Engineer: The target is a bacterial DUF4406 domain-containing protein: MILVAGPYRSGTGDDPAKLRANVDSMNDVAVRLFRQGHLPVTGEALALPLIERAGSGTVGDAVFDEIFHPISSRLLSRCDAVLRVGGPSAGADEMVRQARAEGKLVFTALDDVPGPA

The starting design is a 66-residue minibinder: MTEEQRVERLILLAFKQAIKDLPRSPGASDERYDALNGRFISAFRRYRSGELSSDEARAEMARIVS

Predicted starting complex, target first:
């Protein structure tokens, strides 16, 4: 299982169109990993539906902050690797730091990812 | 399964094993972790480019995980 980690809020000013573009970019990478035979995941795909159902009113509110990073961290603990993509992001860099600390593989380009075990 | 798929599978399994088996490192700032991760990525690139044969890639993985 490979976590795709990239910017979500970073550089967006919380513009919904830019947030969606960031999610789409990570999901495009995830589709390519799937087609190679991997199980791709993103923190956003798990977290965002839960944040909505928990009653978040706006990006970065207390409900968002309660769920977004902690659930992404729990997801990563179950992954074998991180594929770090996209531009600057403190949240994505924290995922890479956690992956290193937990003895997981870190890739920085899709072309560096071998076929599945 | 093709020989290429077998070698790529072996490379990925060797990466997972070697990273998990690193001696009690103090975490993400460990230069040995970064160097080992880089060695696996470099070996994979050399295999995909044709610089390493299947046998050479298997030997490289054995050296890295030993």
């Amino acid at each position: 299982m490979i976590l795709v980690a990239g910017p979500y809020r970073s550089g967006t000013g919380d513009d919904p169109a830019k947030l969606r573009a960031n999610v789409d970019s990570m999901n495009d990478v995830a589709v390519r990993l799937f087609r190679q035979g991997h199980l791709p995941v993103t923190g956003e795909a798990l977290a965002l539906p839960l944040i909505e159902r928990a009653g978040s009113g706006t990006v970065g509110d207390a409900v968002f902050d309660e769920i977004f990073h902690p659930i992404s961290s729990r997801l990563l603990s179950r992954c074998d690797a991180v594929l770090r993509v996209g531009g600057p992001s403190a949240g994505a860099d924290e995922m890479v730091r956690q992956a290193r600390a937990e003895g997981k593989l870190v890739f920085t380009a899709l072309d560096d990812v071998p076929g599945p075990a | 399964m093709t020989e290429e798929q077998r070698v790529e599978r072996l490379i990925l399994l060797a990466f997972k094993q070697a990273i998990k088996d690193l001696p009690r490192s103090p975490g993400a700032s460990d230069e040995r972790y970064d160097a080992l991760n880089g060695r696996f990525i470099s070996a994979f690139r050399r295999y995909r480019s044709g610089e390493l044969s299947s046998d050479e890639a298997r030997a490289e993985m054995a050296r890295i995980v030993s």

How does it sit on the target?

Analyst: Two binder helices lie against a short target strand and its surroundings. On helix 1, L12 and F15 meet target L105, I19 meets target G103, and E8 and R9 reach the target's C-terminal loop. Helix 2 runs from Y33 and D34, beside target R100, to R45 and R48, beside target D112 and D111. Every structure and binding outcome here is a computational prediction, with nothing measured.

Engineer: Judge the R9V mutant: does binding to the target drop?

Analyst: Yes, predicted binding drops. R9, on binder helix 1, rests against the target's last residue, A117. Valine may be too short to reach it, but the mutant has no reliable placement to confirm that. The start remains the incumbent, our best design so far.

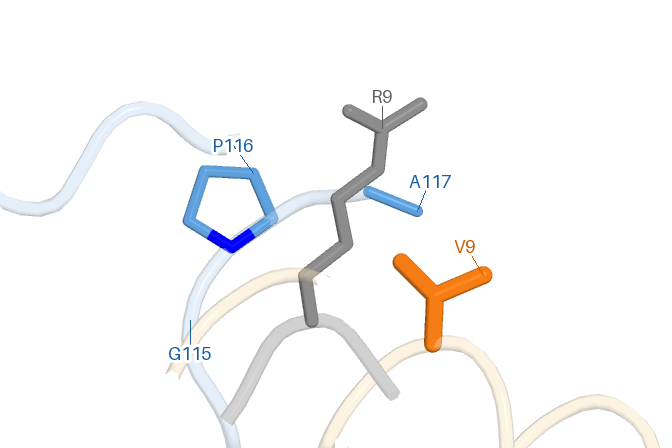
R9V near target G115, P116 and A117, with the old side chain gray, the new one orange and target residues blue. These views use one predicted model apiece and draw its polar contacts as dashes; the text goes by what most predictions agree on, which may be fewer bonds.

Engineer: Would you expect N37W with I41H to help the binder engage?

Analyst: No, the pair is predicted to hinder engagement. On binder helix 2, N37 hydrogen-bonds to the backbone of target V106, and I41 lies against target F107 and D112. The mutant's position is uncertain. Tryptophan's bulk or histidine's polarity could be responsible, and the two cannot be separated here.

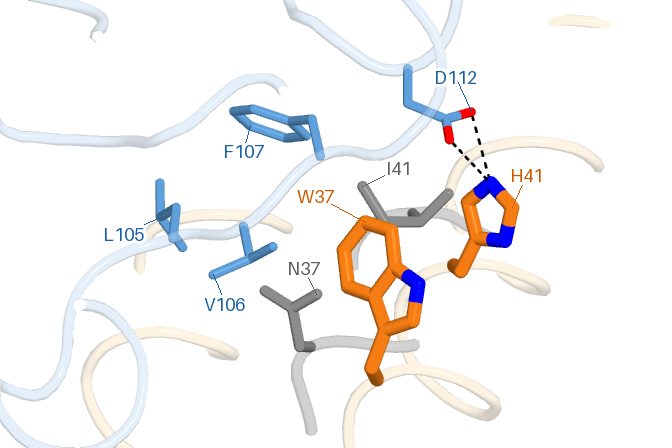
N37W and I41H beside target L105, V106, F107 and D112.

Engineer: Suppose someone swaps in L12E. Is that an upgrade?

Analyst: No, a predicted downgrade. Binder L12 makes a hydrophobic contact from helix 1 to L105 on the target strand. No dependable arrangement emerges with glutamate, plausibly because burying a charge against leucine is costly.

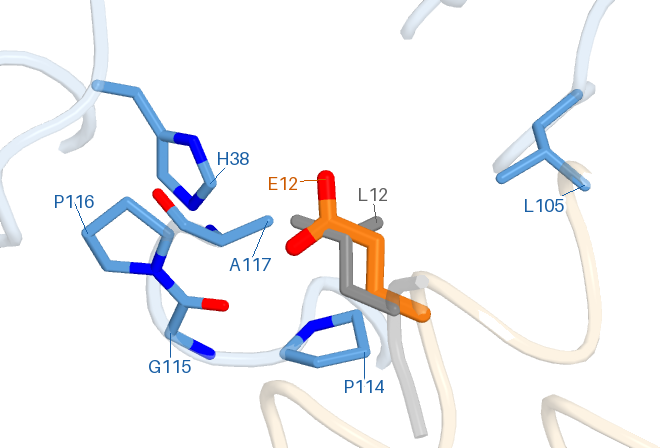
L12E overlaid on the earlier design's pose, near target H38, L105, P114 and P116.

Engineer: Does the Y33H mutant hold on more tightly?

Analyst: Seemingly yes, with a far stronger predicted grip. Y33, on binder helix 2, leans on target R100 and hydrogen-bonds to the backbone of target K104. Histidine keeps both contacts and adds target V106, against which binder N37 now also nestles. The smaller ring may let the helix settle closer to the strand. This mutant becomes the incumbent.

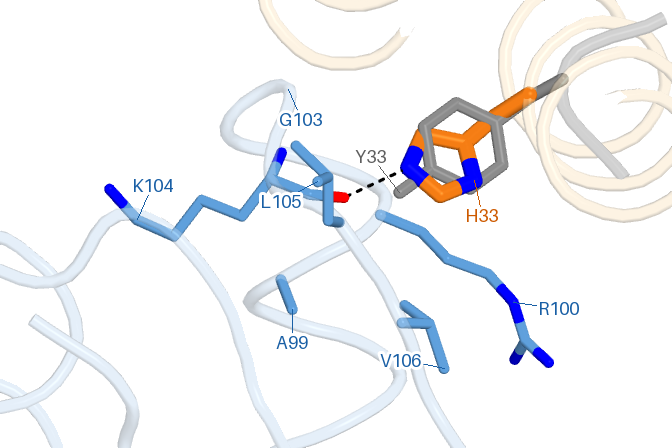
Y33H among target R100, K104, L105 and V106.

Engineer: Does R48Y make the binder less effective?

Analyst: Yes, far less effective, as modelled. Binder R48 hydrogen-bonds from helix 2 to the backbone of target D111. The mutant cannot be placed with confidence; tyrosine probably cannot reproduce a bond made by arginine's long, flexible side chain.

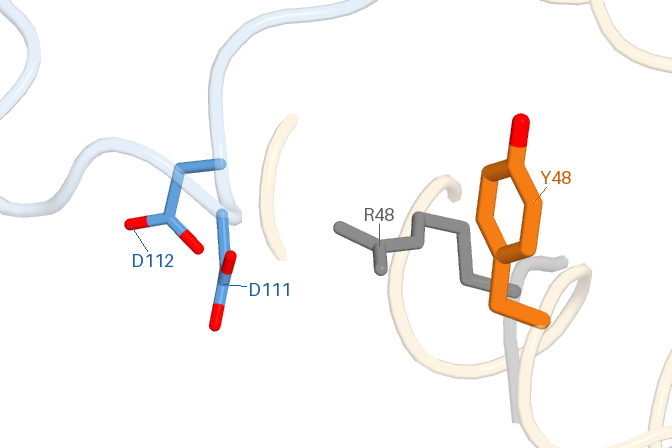
R48Y overlaid on the earlier design's pose, beside target D111 and D112.

Engineer: Is binding impaired by H33W?

Analyst: Yes, severely, in the prediction. Binder H33 fits against target R100, K104 and V106, whereas tryptophan yields no trustworthy complex. With histidine ahead of both larger rings, space here appears limited.

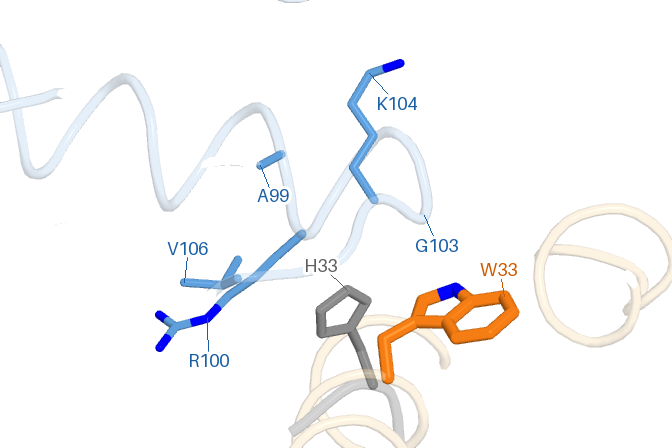
H33W among target A99, R100, K104 and V106.

Engineer: Judge F15D together with I41V: does binding drop?

Analyst: Yes, computed binding drops steeply. In the incumbent, F15 on helix 1 covers target L105 and F107, while I41 on helix 2 meets target F107 and D112. How the mutant sits is unresolved. A charge beside that hydrophobic patch could hurt, as could a shorter side chain at 41, but neither mutation can be blamed alone.

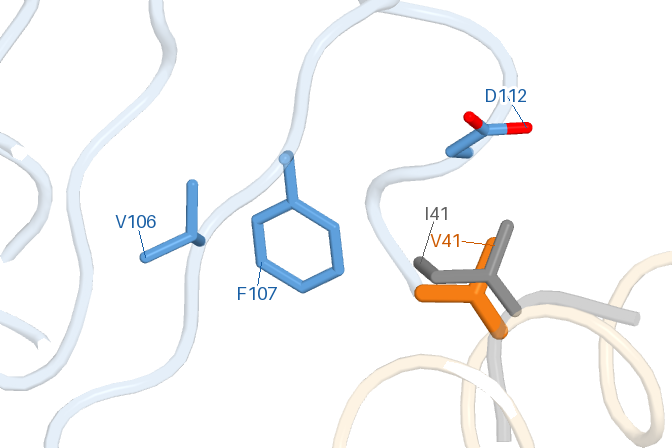
I41V beside target V106, F107 and D112.

Engineer: Would you expect R45F to help engagement?

Analyst: No, it is expected to hinder it greatly. R45, on binder helix 2, forms a salt bridge with target D112. Phenylalanine has no charge to offer that carboxylate, which may be why no convincing bound arrangement appears.

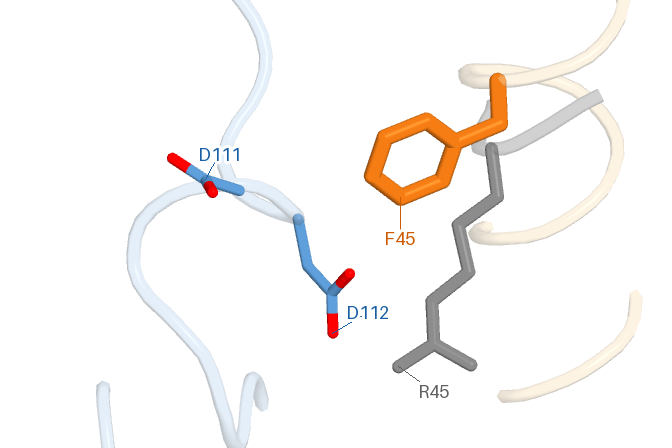
R45F next to target D111 and D112.

Engineer: Suppose R45S goes in instead. Is that an upgrade?

Analyst: No, a modelled downgrade. The salt bridge to target D112 disappears, and serine makes no lasting contact with the target. Polarity alone seems insufficient without arginine's reach and charge.

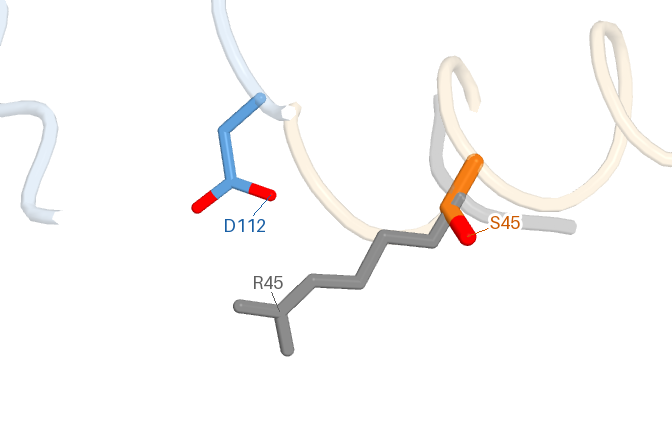
R45S next to target D112.

Engineer: Does the N37K mutant grip more tightly?

Analyst: Seemingly not; its predicted grip loosens sharply. Binder N37 sits against target V106 and hydrogen-bonds to its backbone. Lysine leaves the binder's placement in doubt. A short, neutral amide can both donate and accept hydrogen bonds, which probably suits a strand's backbone better than a long, charged chain does.

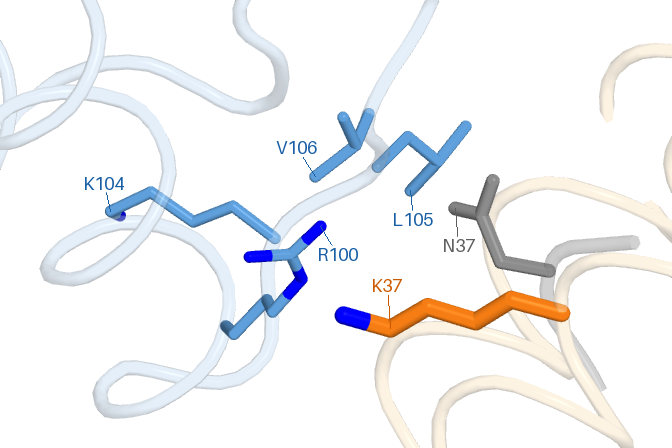
N37K overlaid on the earlier design's pose, near target R100, K104, L105 and V106.

Engineer: Does R45E render the binder less effective?

Analyst: Yes, much less, by the prediction. The mutation turns the positive partner of target D112 negative. Repulsion is a reasonable inference, though there is no reliable structure to show it.

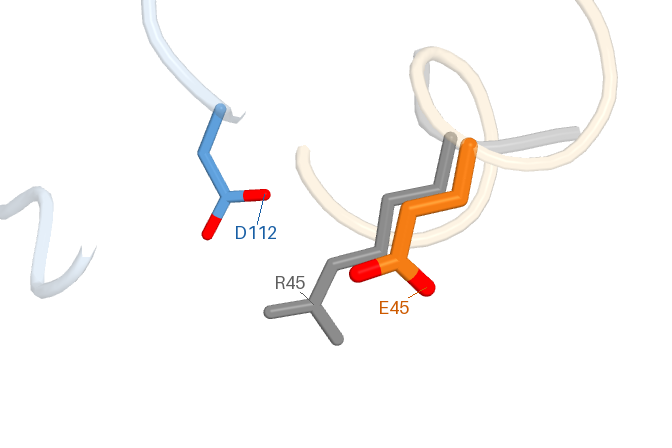
R45E overlaid on the earlier design's pose, beside target D112.

Engineer: Is binding impaired by F15V?

Analyst: Yes, predicted binding is heavily impaired. Where binder F15 covers target L105 and F107, valine only grazes L105. Binder F40 picks up a contact with that leucine, but binder I19 loses target K104 and binder H33 loses target V106. The helices may be shifting unfavorably. The incumbent still carries only Y33H.

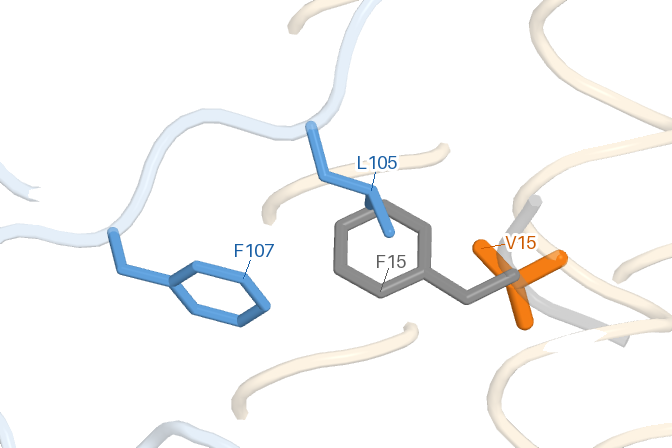
F15V beside target L105 and F107.

Engineer: Judge the F15A mutant: does binding drop?

Analyst: No, predicted binding climbs a long way. Alanine gives up target F107 but stays against L105, and binder D30 gains a contact with target R100. Size alone cannot explain this, given valine's result. Alanine favors helices and may allow closer seating, while valine, branched next to the backbone, may fit awkwardly. F15A joins Y33H in the incumbent.

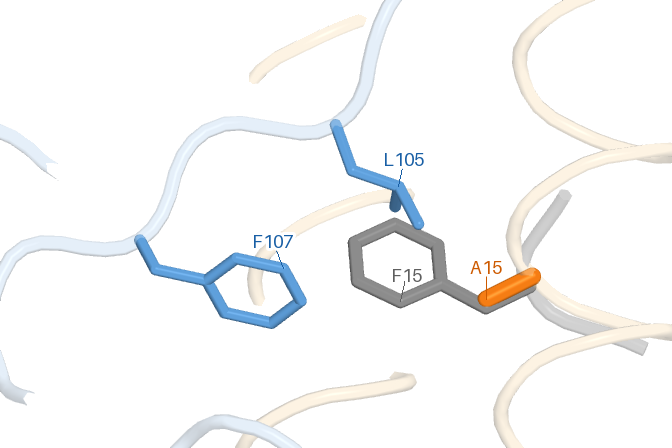
F15A beside target L105 and F107.

Engineer: Would you expect P23A with F44H to help engagement?

Analyst: Yes, the pair is predicted to help. On binder helix 1, P23 has no consistent target contact, and alanine just brushes target R100 through G103. On helix 2, F44 lies against target D112, V113 and P114; histidine lets go of V113, keeps the others and hydrogen-bonds to the D112 backbone. Binder K16 loses its contact with target L105. The new bond may contribute, but neither mutation appears alone, so the credit cannot be assigned. Both are carried forward.

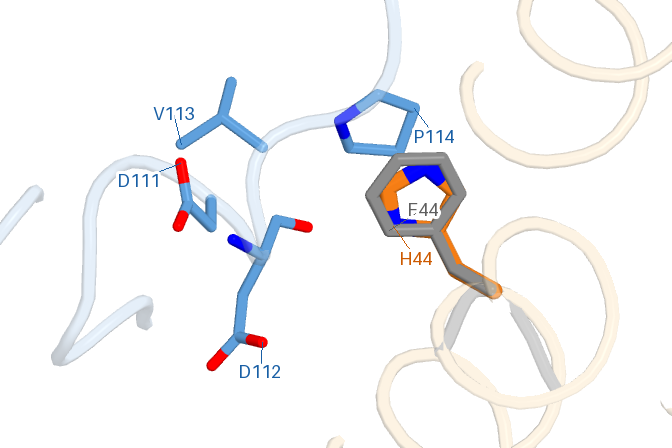
F44H beside target D111, D112, V113 and P114.

Engineer: Suppose someone swaps in N37I. Would that be an upgrade?

Analyst: No, a computed downgrade. Isoleucine touches target L105 instead of V106, and its side chain cannot make asparagine's hydrogen bond. Binder K16 regains target L105, but binder E8 and D34 lose their packing against target P114 and R100, respectively, and binder H44 loses its backbone bond. Asparagine may hold the wider interface in register.

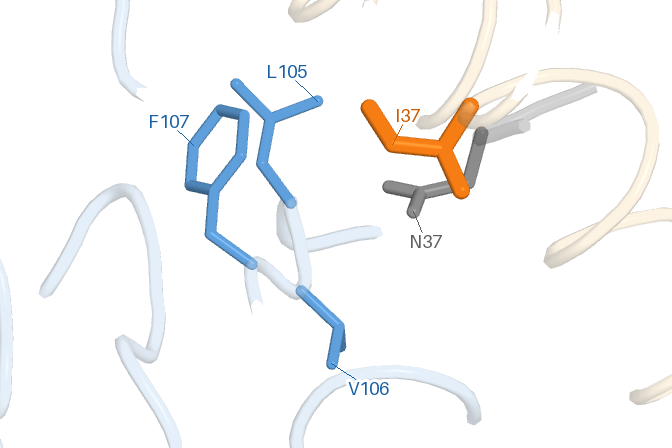
N37I along target L105, V106 and F107.

Engineer: Does the E8W mutant hold the target more tightly?

Analyst: Seemingly not; its modelled grip is far looser. E8, on binder helix 1, touches target P114 and hydrogen-bonds to the backbone of target G115. Tryptophan touches both without the bond. Binder F40 gains target L105, F107 and P114, yet binder R9 loses target A117 and binder H44 no longer rests on target D112. Added hydrophobic contact apparently cannot make up for those losses.

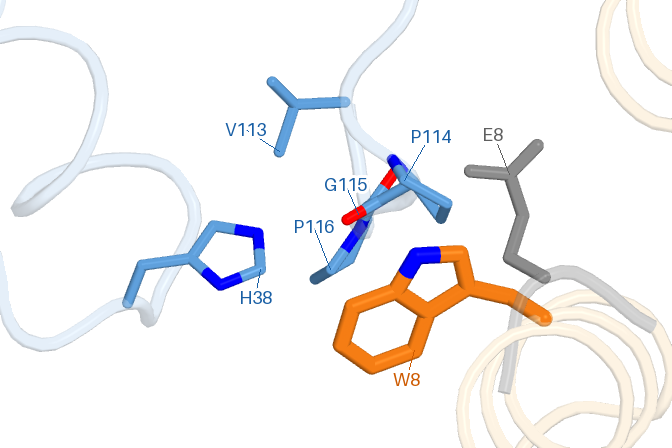
E8W near target H38, P114, G115 and P116.

Engineer: Which design comes out best overall?

Analyst: The incumbent with F15A, P23A, Y33H and F44H. It is predicted to bind far better than the start, with a confidently modelled interface. Its sequence is: MTEEQRVERLILLAAKQAIKDLARSPGASDERHDALNGRFISAHRRYRSGELSSDEARAEMARIVS

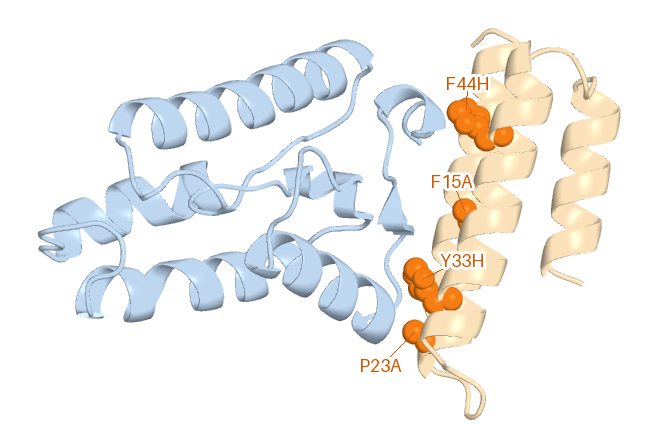
The whole final complex, target pale blue and binder pale orange, with side chains that differ from the start as orange spheres.

Engineer: What does this target want from a binder?

Analyst: The predictions favor side chains that hydrogen-bond to its backbone: binder E8 to target G115, H33 to K104, N37 to V106 and R48 to D111. Binder H44 adds another to target D112, though its benefit is seen only alongside P23A. They also favor arginine at binder position 45, opposite target D112. Binder K16 and D34 form further salt bridges, to target D80 and R100, but no mutant probes them.

For packing, the favored design sets a small alanine at binder position 15 against target L105, with hydrophobic L12 on target P114 and P116, I19 on target G103 through L105, and I41 on target F107. On the binder, the predictions argue against large rings at 8, 33 and 48, valine at 9 or 15, glutamate at 12, lysine or isoleucine at 37, and removing or reversing the positive charge at 45.